# Substitutions in a minibinder against the SPP1 head-tail adaptor

A glycine, the second of a pair in a loop, offers bare backbone at the site considered here on the head-tail adaptor of bacteriophage SPP1. Nothing was assayed: all structures and effects on binding are a model's predictions.

Target sequence: MAVSQSATITAANTFTTPIQIIGWYNVSISRPSGVVGTLGGTTATVQRSFDNGVTWLDLKQWIVTAEEYGFEPEGSLIRVGVKTAQYVLSVNVRIGHEGGMTK

Starting binder, 91 residues: DNYEIIKIKDIEGNEIDFVFVDGLAVVEYYVDGDFVRVVYFEDLGEPYLYVAVANAKDDLLAKKLIELKSKDPEEIGKEAVKLINEVLKNR

The predicted pose of the binder on its target:
């Protein structure tokens, strides 16, 4: 089964455990409260690393709840979380392999 | 489609567009290489303003959260200028 990583982010500078992805992946960003449309002032960020987790580059950010797909043609480490200046309220995040069967 | 824009300027002369949509406004910009994030949000109907500053290494330099007395965008803008300048001074 494809590997996924999820977390409830309750502090700044906190990310899911990195996961190696080549091909399609999915991202889920939600509030623990279940509220749709707002992240309560928190920004969630998906990041990738080409150097085995030494440096991280921002791919995409959200200030609202989201269910989205991405694609990594070369393969990289991917994580999702909240950067140091962008935490206000908690968020649930998930990133996982998109095998076409789990959506 | 309702939104409102308040233009403010911090002590360093940076012009900031504070765009309010559904009780939320988020602005991110740089001052001397430091990342500045300014958020207006509402929680349980109460208005808040949050400013945080991090350096290029993503170390937190300063932050402050305040509860506002008004949801009027003009008043929020004035409070935002004060809070931004305070947090930048404390970094």
């Amino acid at each position: 089964m494809a590997v996924s990583q999820s977390a409830t982010i309750t502090a700044a500078n906190t990310f899911t455990t990195p996961i190696q992805i080549i091909g399609w992946y999915n991202v889920s960003i939600s509030r623990p409260s279940g509220v749709v449309g707002t992240l309560g002032g928190t920004t969630a960020t998906v990041q990738r690393s080409f150097d085995n987790g030494v440096t991280w580059l921002d791919l995409k950010q959200w200030i609202v709840t989201a269910e989205e797909y991405g694609f990594e043609p070369e393969g990289s480490l991917i994580r999702v979380g909240v950067k140091t200046a962008q935490y206000v309220l908690s968020v649930n995040v998930r990133i996982g392999h998109e095998g076409g069967m789990t959506k | 489609d309702n939104y409102e824009i308040i233009k403010i300027k911090d002590i360093e002369g940076n012009e900031i567009d504070f765009v309010f949509v559904d009780g939320l406004a988020v602005v991110e910009y740089y001052v001397d290489g430091d990342f500045v994030r300014v958020v207006y949000f509402e929680d349980l109907g109460e208005p808040y303003l949050y400013v945080a500053v991090a350096n290029a290494k993503d170390d937190l330099l300063a932050k402050k959260l305040i509860e506002l007395k008004s949801k009027d965008p003009e008043e929020i803008g004035k409070e935002a200028v004060k809070l931004i300048n305070e947090v930048l001074k404390n970094r």

Each step makes substitutions in the incumbent, the best binder so far.

## Step 1: glutamate 28 to histidine, alanine 52 to tyrosine, leucine 60 to asparagine

Predicted affinity falls. In the starting binder, strand residue Glu28 hydrogen-bonds to target Gln86, strand residue Ala52 touches target Ala85, and loop residue Leu60 rests against target Thr84. The variant cannot be placed reliably, and no single substitution can be blamed.

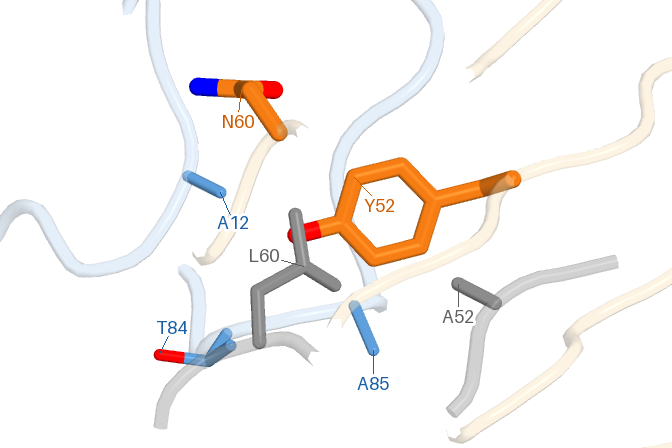
Alanine 52 to tyrosine and leucine 60 to asparagine, with old side chains gray, new ones orange, and target Ala12, Thr84 and Ala85 blue. In every panel, a dashed line is a polar contact in that particular model; the text goes by what most predictions agree on, which may be fewer bonds.

## Step 2: aspartate 43 to valine

This is expected to hurt. Binder Asp43, on strand 4, lies against target Leu89. Valine might seem a natural partner for leucine, but its placement is uncertain, and the contacts leave the loss unexplained.

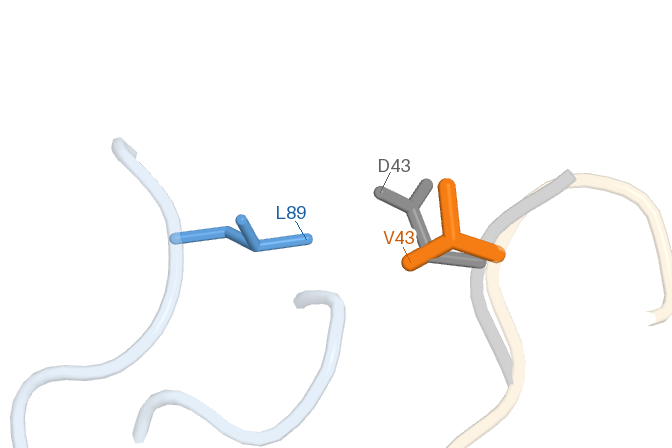
Aspartate 43 to valine near target Leu89, overlaid on the earlier pose.

## Step 3: arginine 37 to isoleucine, phenylalanine 41 to tyrosine

The pair is inferior by the score. On binder strand 4, Arg37 hydrogen-bonds to target Thr43 and the Gly41 backbone, while Phe41 covers target Gly40 and Val88. Isoleucine cannot make those bonds, a plausible cost, though no dependable complex emerges.

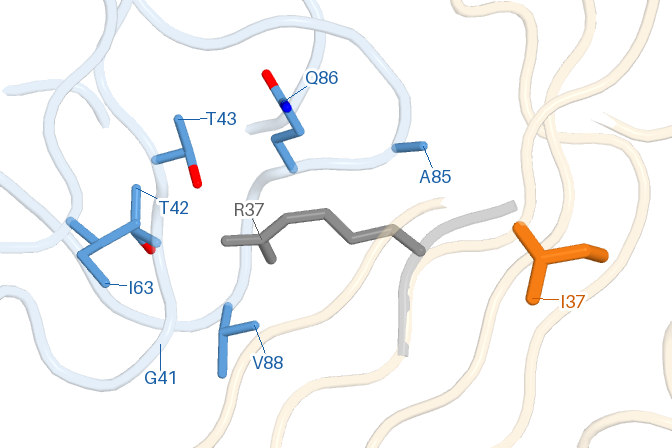
Arginine 37 to isoleucine near target Gly41, Thr43 and Gln86, overlaid on the earlier pose.

## Step 4: leucine 24 to threonine

Predicted affinity drops. Binder Leu24, on strand 3, only grazes target Gly41 and Ile63. A smaller, more polar residue may weaken packing there, but the variant's docking is unresolved.

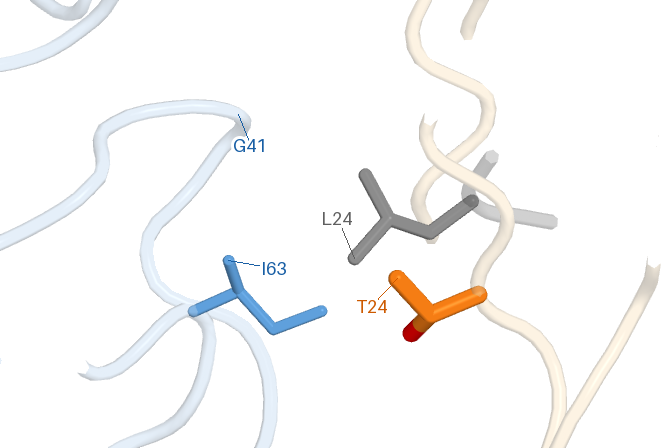
Leucine 24 to threonine beside target Gly41 and Ile63.

## Step 5: leucine 60 to tryptophan

The substitution is expected to hurt, so the starting design remains the incumbent. Binder Leu60 leans on target Thr84. The bulky indole may fit this loop poorly, although there is no trustworthy structure to check.

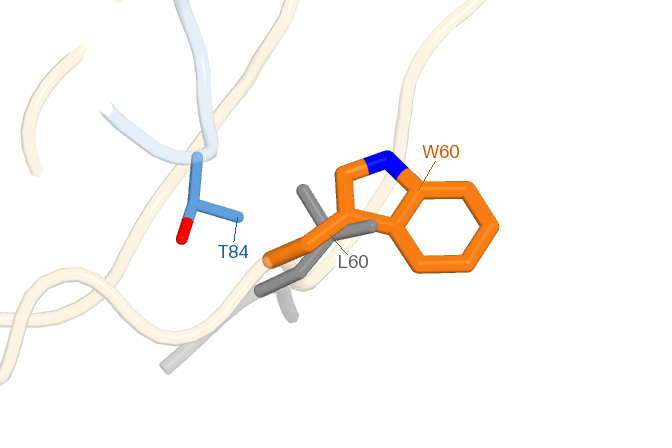
Leucine 60 to tryptophan beside target Thr84.

## Step 6: arginine 37 to tyrosine

Predicted affinity rises sharply, and Tyr37 is carried forward. It keeps arginine's hydrogen bonds to target Thr43 and the Gly41 backbone and also reaches the Thr43 backbone. Its packing extends from target Gln86 to Thr43 and Ala85.

Elsewhere, binder Tyr50 gains a hydrogen bond to the target Tyr87 backbone, while the backbone of binder Asp58 loses its bond to target Thr84. A rigid ring tipped with a hydroxyl probably suits this spot because it can pack against both target loops while donating and accepting hydrogen bonds.

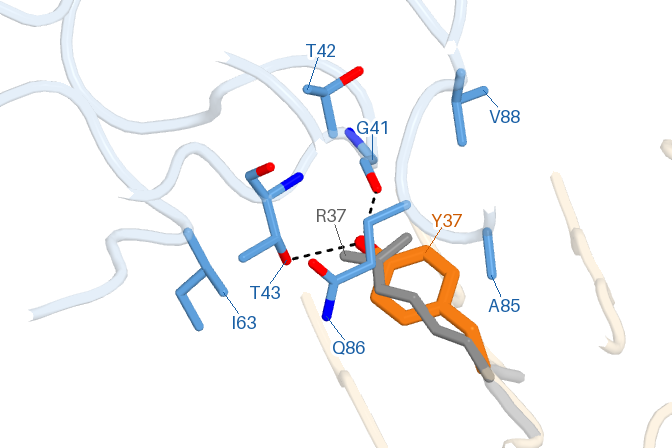
Arginine 37 to tyrosine among target Gly41, Thr43, Ala85 and Gln86.

## Step 7: valine 39 to aspartate, leucine 60 to valine

By the score, this is far inferior to the new incumbent. Binder Val39, on strand 4, sits against target Gly41, and binder Leu60 against target Thr84. Burying a carboxylate near backbone could be costly, but the geometry is uncertain and the shorter residue at 60 may contribute.

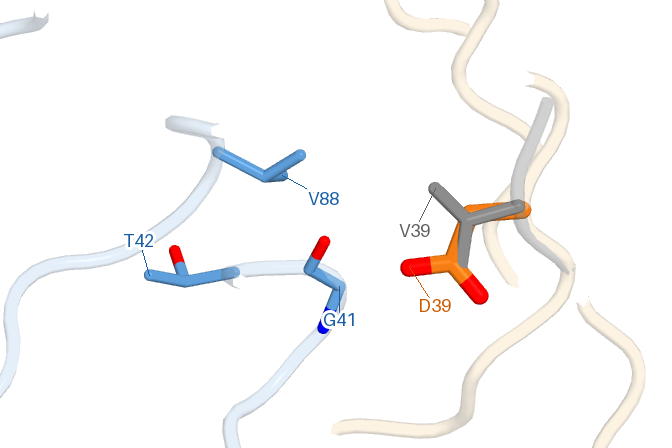
Valine 39 to aspartate near target Gly41, Thr42 and Val88.

## Step 8: glutamate 28 to lysine, tyrosine 37 to arginine

Predicted affinity falls steeply, with no reliable binding arrangement. Restoring arginine presumably surrenders the gain from binder Tyr37, while lysine reverses the charge facing target Gln86.

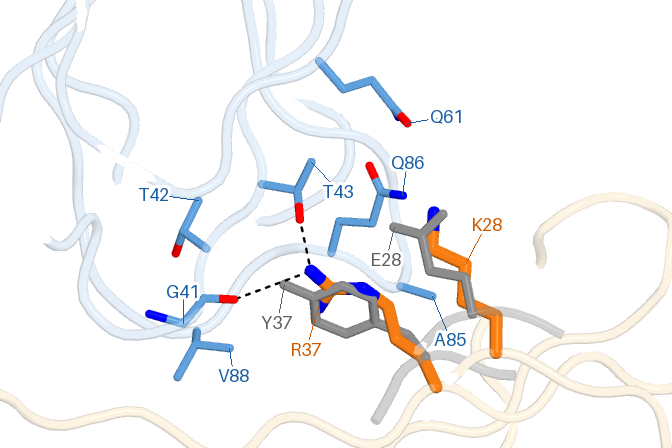
Tyrosine 37 to arginine and glutamate 28 to lysine near target Gly41, Thr43 and Gln86.

## Step 9: glutamate 28 to leucine, tyrosine 37 to asparagine, valine 39 to phenylalanine

These are expected to hurt greatly. Leucine cannot hydrogen-bond to target Gln86, asparagine lacks tyrosine's reach toward target Thr43, and phenylalanine may crowd target Gly41. These remain inferences, since the complex is poorly defined.

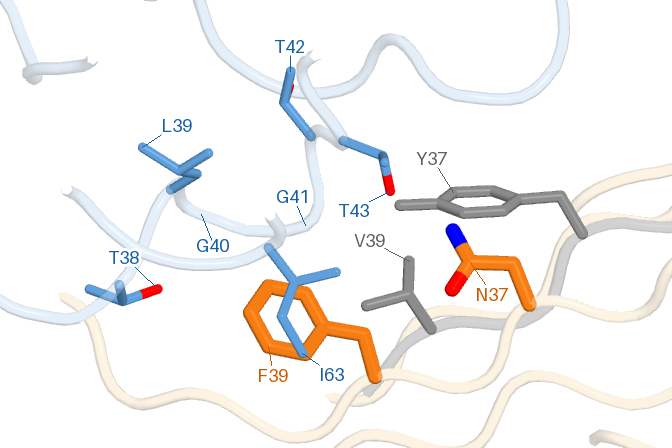
Tyrosine 37 to asparagine and valine 39 to phenylalanine near target Gly40, Gly41 and Thr43.

## Step 10: valine 26 to isoleucine, phenylalanine 35 to lysine, aspartate 58 to tyrosine

The variant is far inferior by the score. On the binder's strands, Val26 meets target Ile63 and Phe35 meets target Ala85 and Gln86. Binder loop residue Asp58 hydrogen-bonds to target Thr84. Added bulk or altered charge could disturb these contacts, but the new ones cannot be assigned.

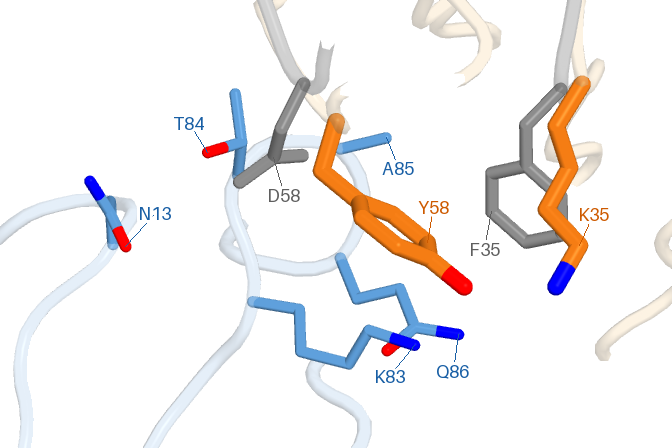
Aspartate 58 to tyrosine and phenylalanine 35 to lysine near target Thr84, Ala85 and Gln86, overlaid on the earlier pose.

## Step 11: glutamate 28 to asparagine, aspartate 43 to valine, aspartate 58 to glutamine

Predicted affinity declines. Binder Asn28 preserves the bond to target Gln86. Binder Gln58 bonds more extensively with target Thr84 and reaches Lys83, and binder Ala54 also comes against Thr84. However, binder Val43 scarcely reaches target Leu89, and binder Tyr50 loses its bond to target Tyr87. The losses apparently outweigh the added contacts.

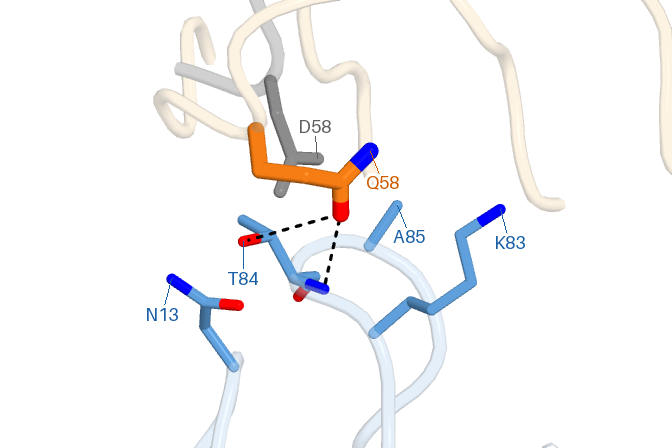
Aspartate 58 to glutamine near target Lys83 and Thr84.

## Step 12: tyrosine 37 to isoleucine, phenylalanine 41 to isoleucine

The pair is expected to hurt badly, and its placement is doubtful. Binder Phe41 spans target Gly40, Gly41, Val88 and Leu89. Isoleucine probably covers that surface less well than a flat ring, and at position 37 it offers no hydroxyl.

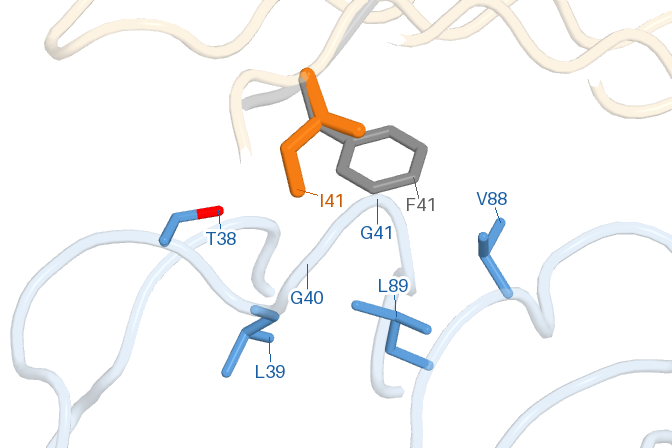
Phenylalanine 41 to isoleucine near target Gly40, Gly41, Val88 and Leu89, overlaid on the earlier pose.

## Step 13: glutamate 28 to aspartate, phenylalanine 35 to glutamate, alanine 52 to lysine

A large fall in predicted affinity follows. Binder Phe35 and Ala52 both give target Ala85 nonpolar contact, which charged replacements may spoil, and aspartate may fall short of target Gln86. No clear structure separates these possibilities.

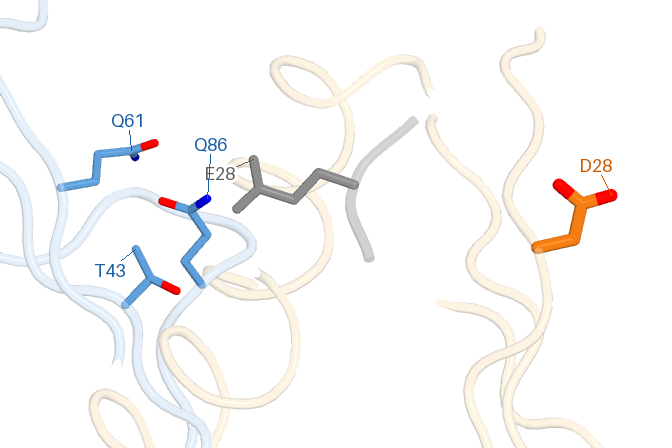
Glutamate 28 to aspartate near target Thr43, Gln61 and Gln86, overlaid on the earlier pose.

## Step 14: phenylalanine 18 to leucine, valine 39 to serine, tyrosine 50 to asparagine

This combination is superior by the score and becomes the incumbent. Binder Ser39 stays against target Gly41 and adds a hydrogen bond to its backbone, which valine's side chain cannot do. On strand 5, binder Asn50 still touches target Val88 but gives up tyrosine's bond to the Tyr87 backbone.

Binder Lys63 now bonds to that backbone, binder Leu65 meets target Val88, and binder Asp58 regains its backbone bond to target Thr84. Binder position 18, on strand 2, has no lasting target contact before or after. Serine's small polar group is an appealing explanation, but its effect is not isolated.

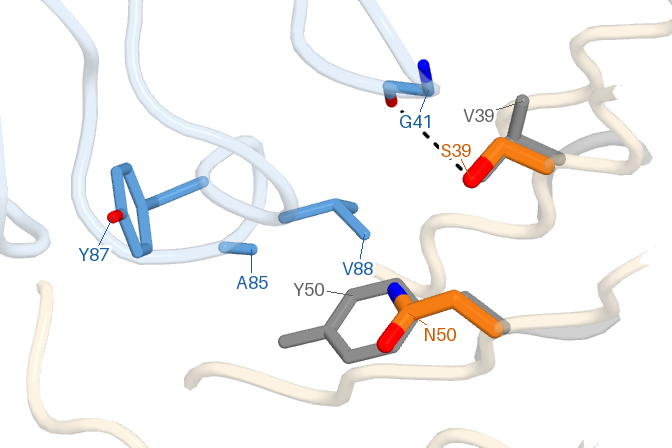
Valine 39 to serine and tyrosine 50 to asparagine near target Gly41, Tyr87 and Val88.

## Step 15: aspartate 43 to methionine

Predicted affinity falls. In this incumbent, Asp43 forms a salt bridge with target Arg31 besides touching Leu89. Methionine keeps the leucine contact but loses the charge pair, the likely cost. Valine, also uncharged, fared poorly here too.

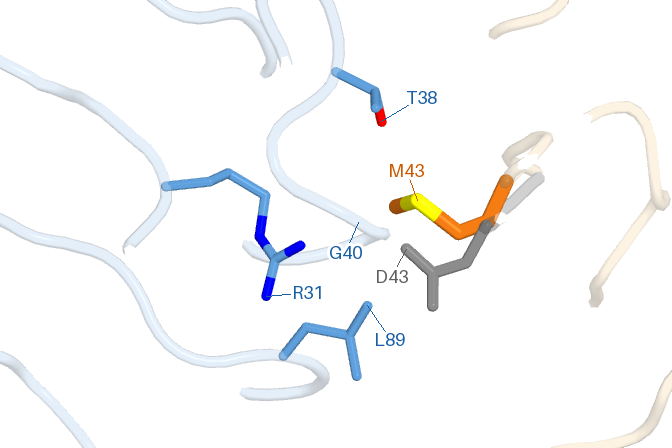
Aspartate 43 to methionine near target Arg31 and Leu89.

## Step 16: leucine 24 to phenylalanine, alanine 52 to leucine

The result is far inferior by the score. Binder Leu24 now rests against target Ile63, and binder Ala52 against target Ala85. Enlarging both may push the surfaces apart, though the modelled complex is too uncertain to show it.

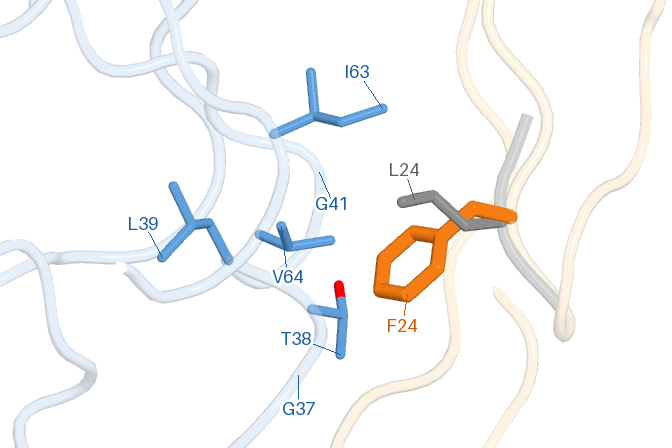
Leucine 24 to phenylalanine near target Gly41, Ile63 and Val64, overlaid on the earlier pose.

## Step 17: phenylalanine 35 to leucine, glutamate 46 to lysine

Together these are expected to help, and both are kept. Binder Phe35 lies against target Ala85 and Gln86, whereas Leu35 merely brushes Ala85. Binder position 46, on strand 5, makes no persistent target contact in either form, and binder Asp58 again loses its backbone bond to target Thr84. The contacts do not explain the gain.

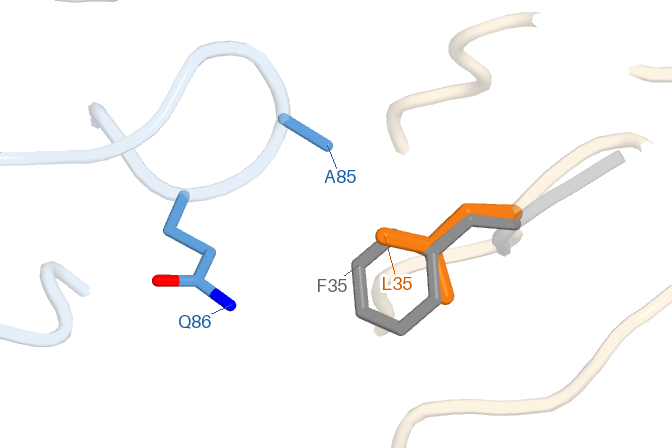
Phenylalanine 35 to leucine beside target Ala85 and Gln86.

## The final design

The best design combines steps 6, 14 and 17, carrying Leu18, Leu35, Tyr37, Ser39, Lys46 and Asn50. Its predicted affinity is far above that of the start, and its interface is modelled with confidence.

Final sequence: DNYEIIKIKDIEGNEIDLVFVDGLAVVEYYVDGDLVYVSYFEDLGKPYLNVAVANAKDDLLAKKLIELKSKDPEEIGKEAVKLINEVLKNR

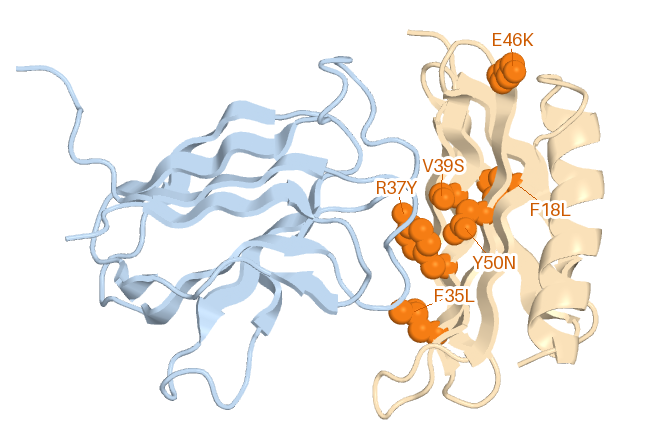
The final complex, with the target pale blue, the binder pale orange, and side chains that differ from the start as orange spheres.

## What this target wants from a binder

The predictions favor a binder sheet laid across the target's Gly40–Thr43 and Thr84–Leu89 loops. The clearest preferences are tyrosine at binder position 37, combining packing with hydrogen bonds to target Gly41 and Thr43, and aspartate at 43, opposite target Arg31.

With less certainty, because the substitutions come in groups, they favor a small hydroxyl-bearing residue at binder position 39, phenylalanine at 41 and a small side chain at 52. Polar residues at 28 and 58 partner target Gln86 and Thr84. Aliphatic residues at 24 and 26 meet target Ile63, while binder Asn50, Lys63 and Leu65 engage target Tyr87 and Val88.

The predictions discourage hydrophobic replacements at binder position 43, threonine at 24 and tryptophan at 60. Combinations that remove Tyr37, enlarge position 52 or put charge at 35 or 39 are also expected to weaken binding.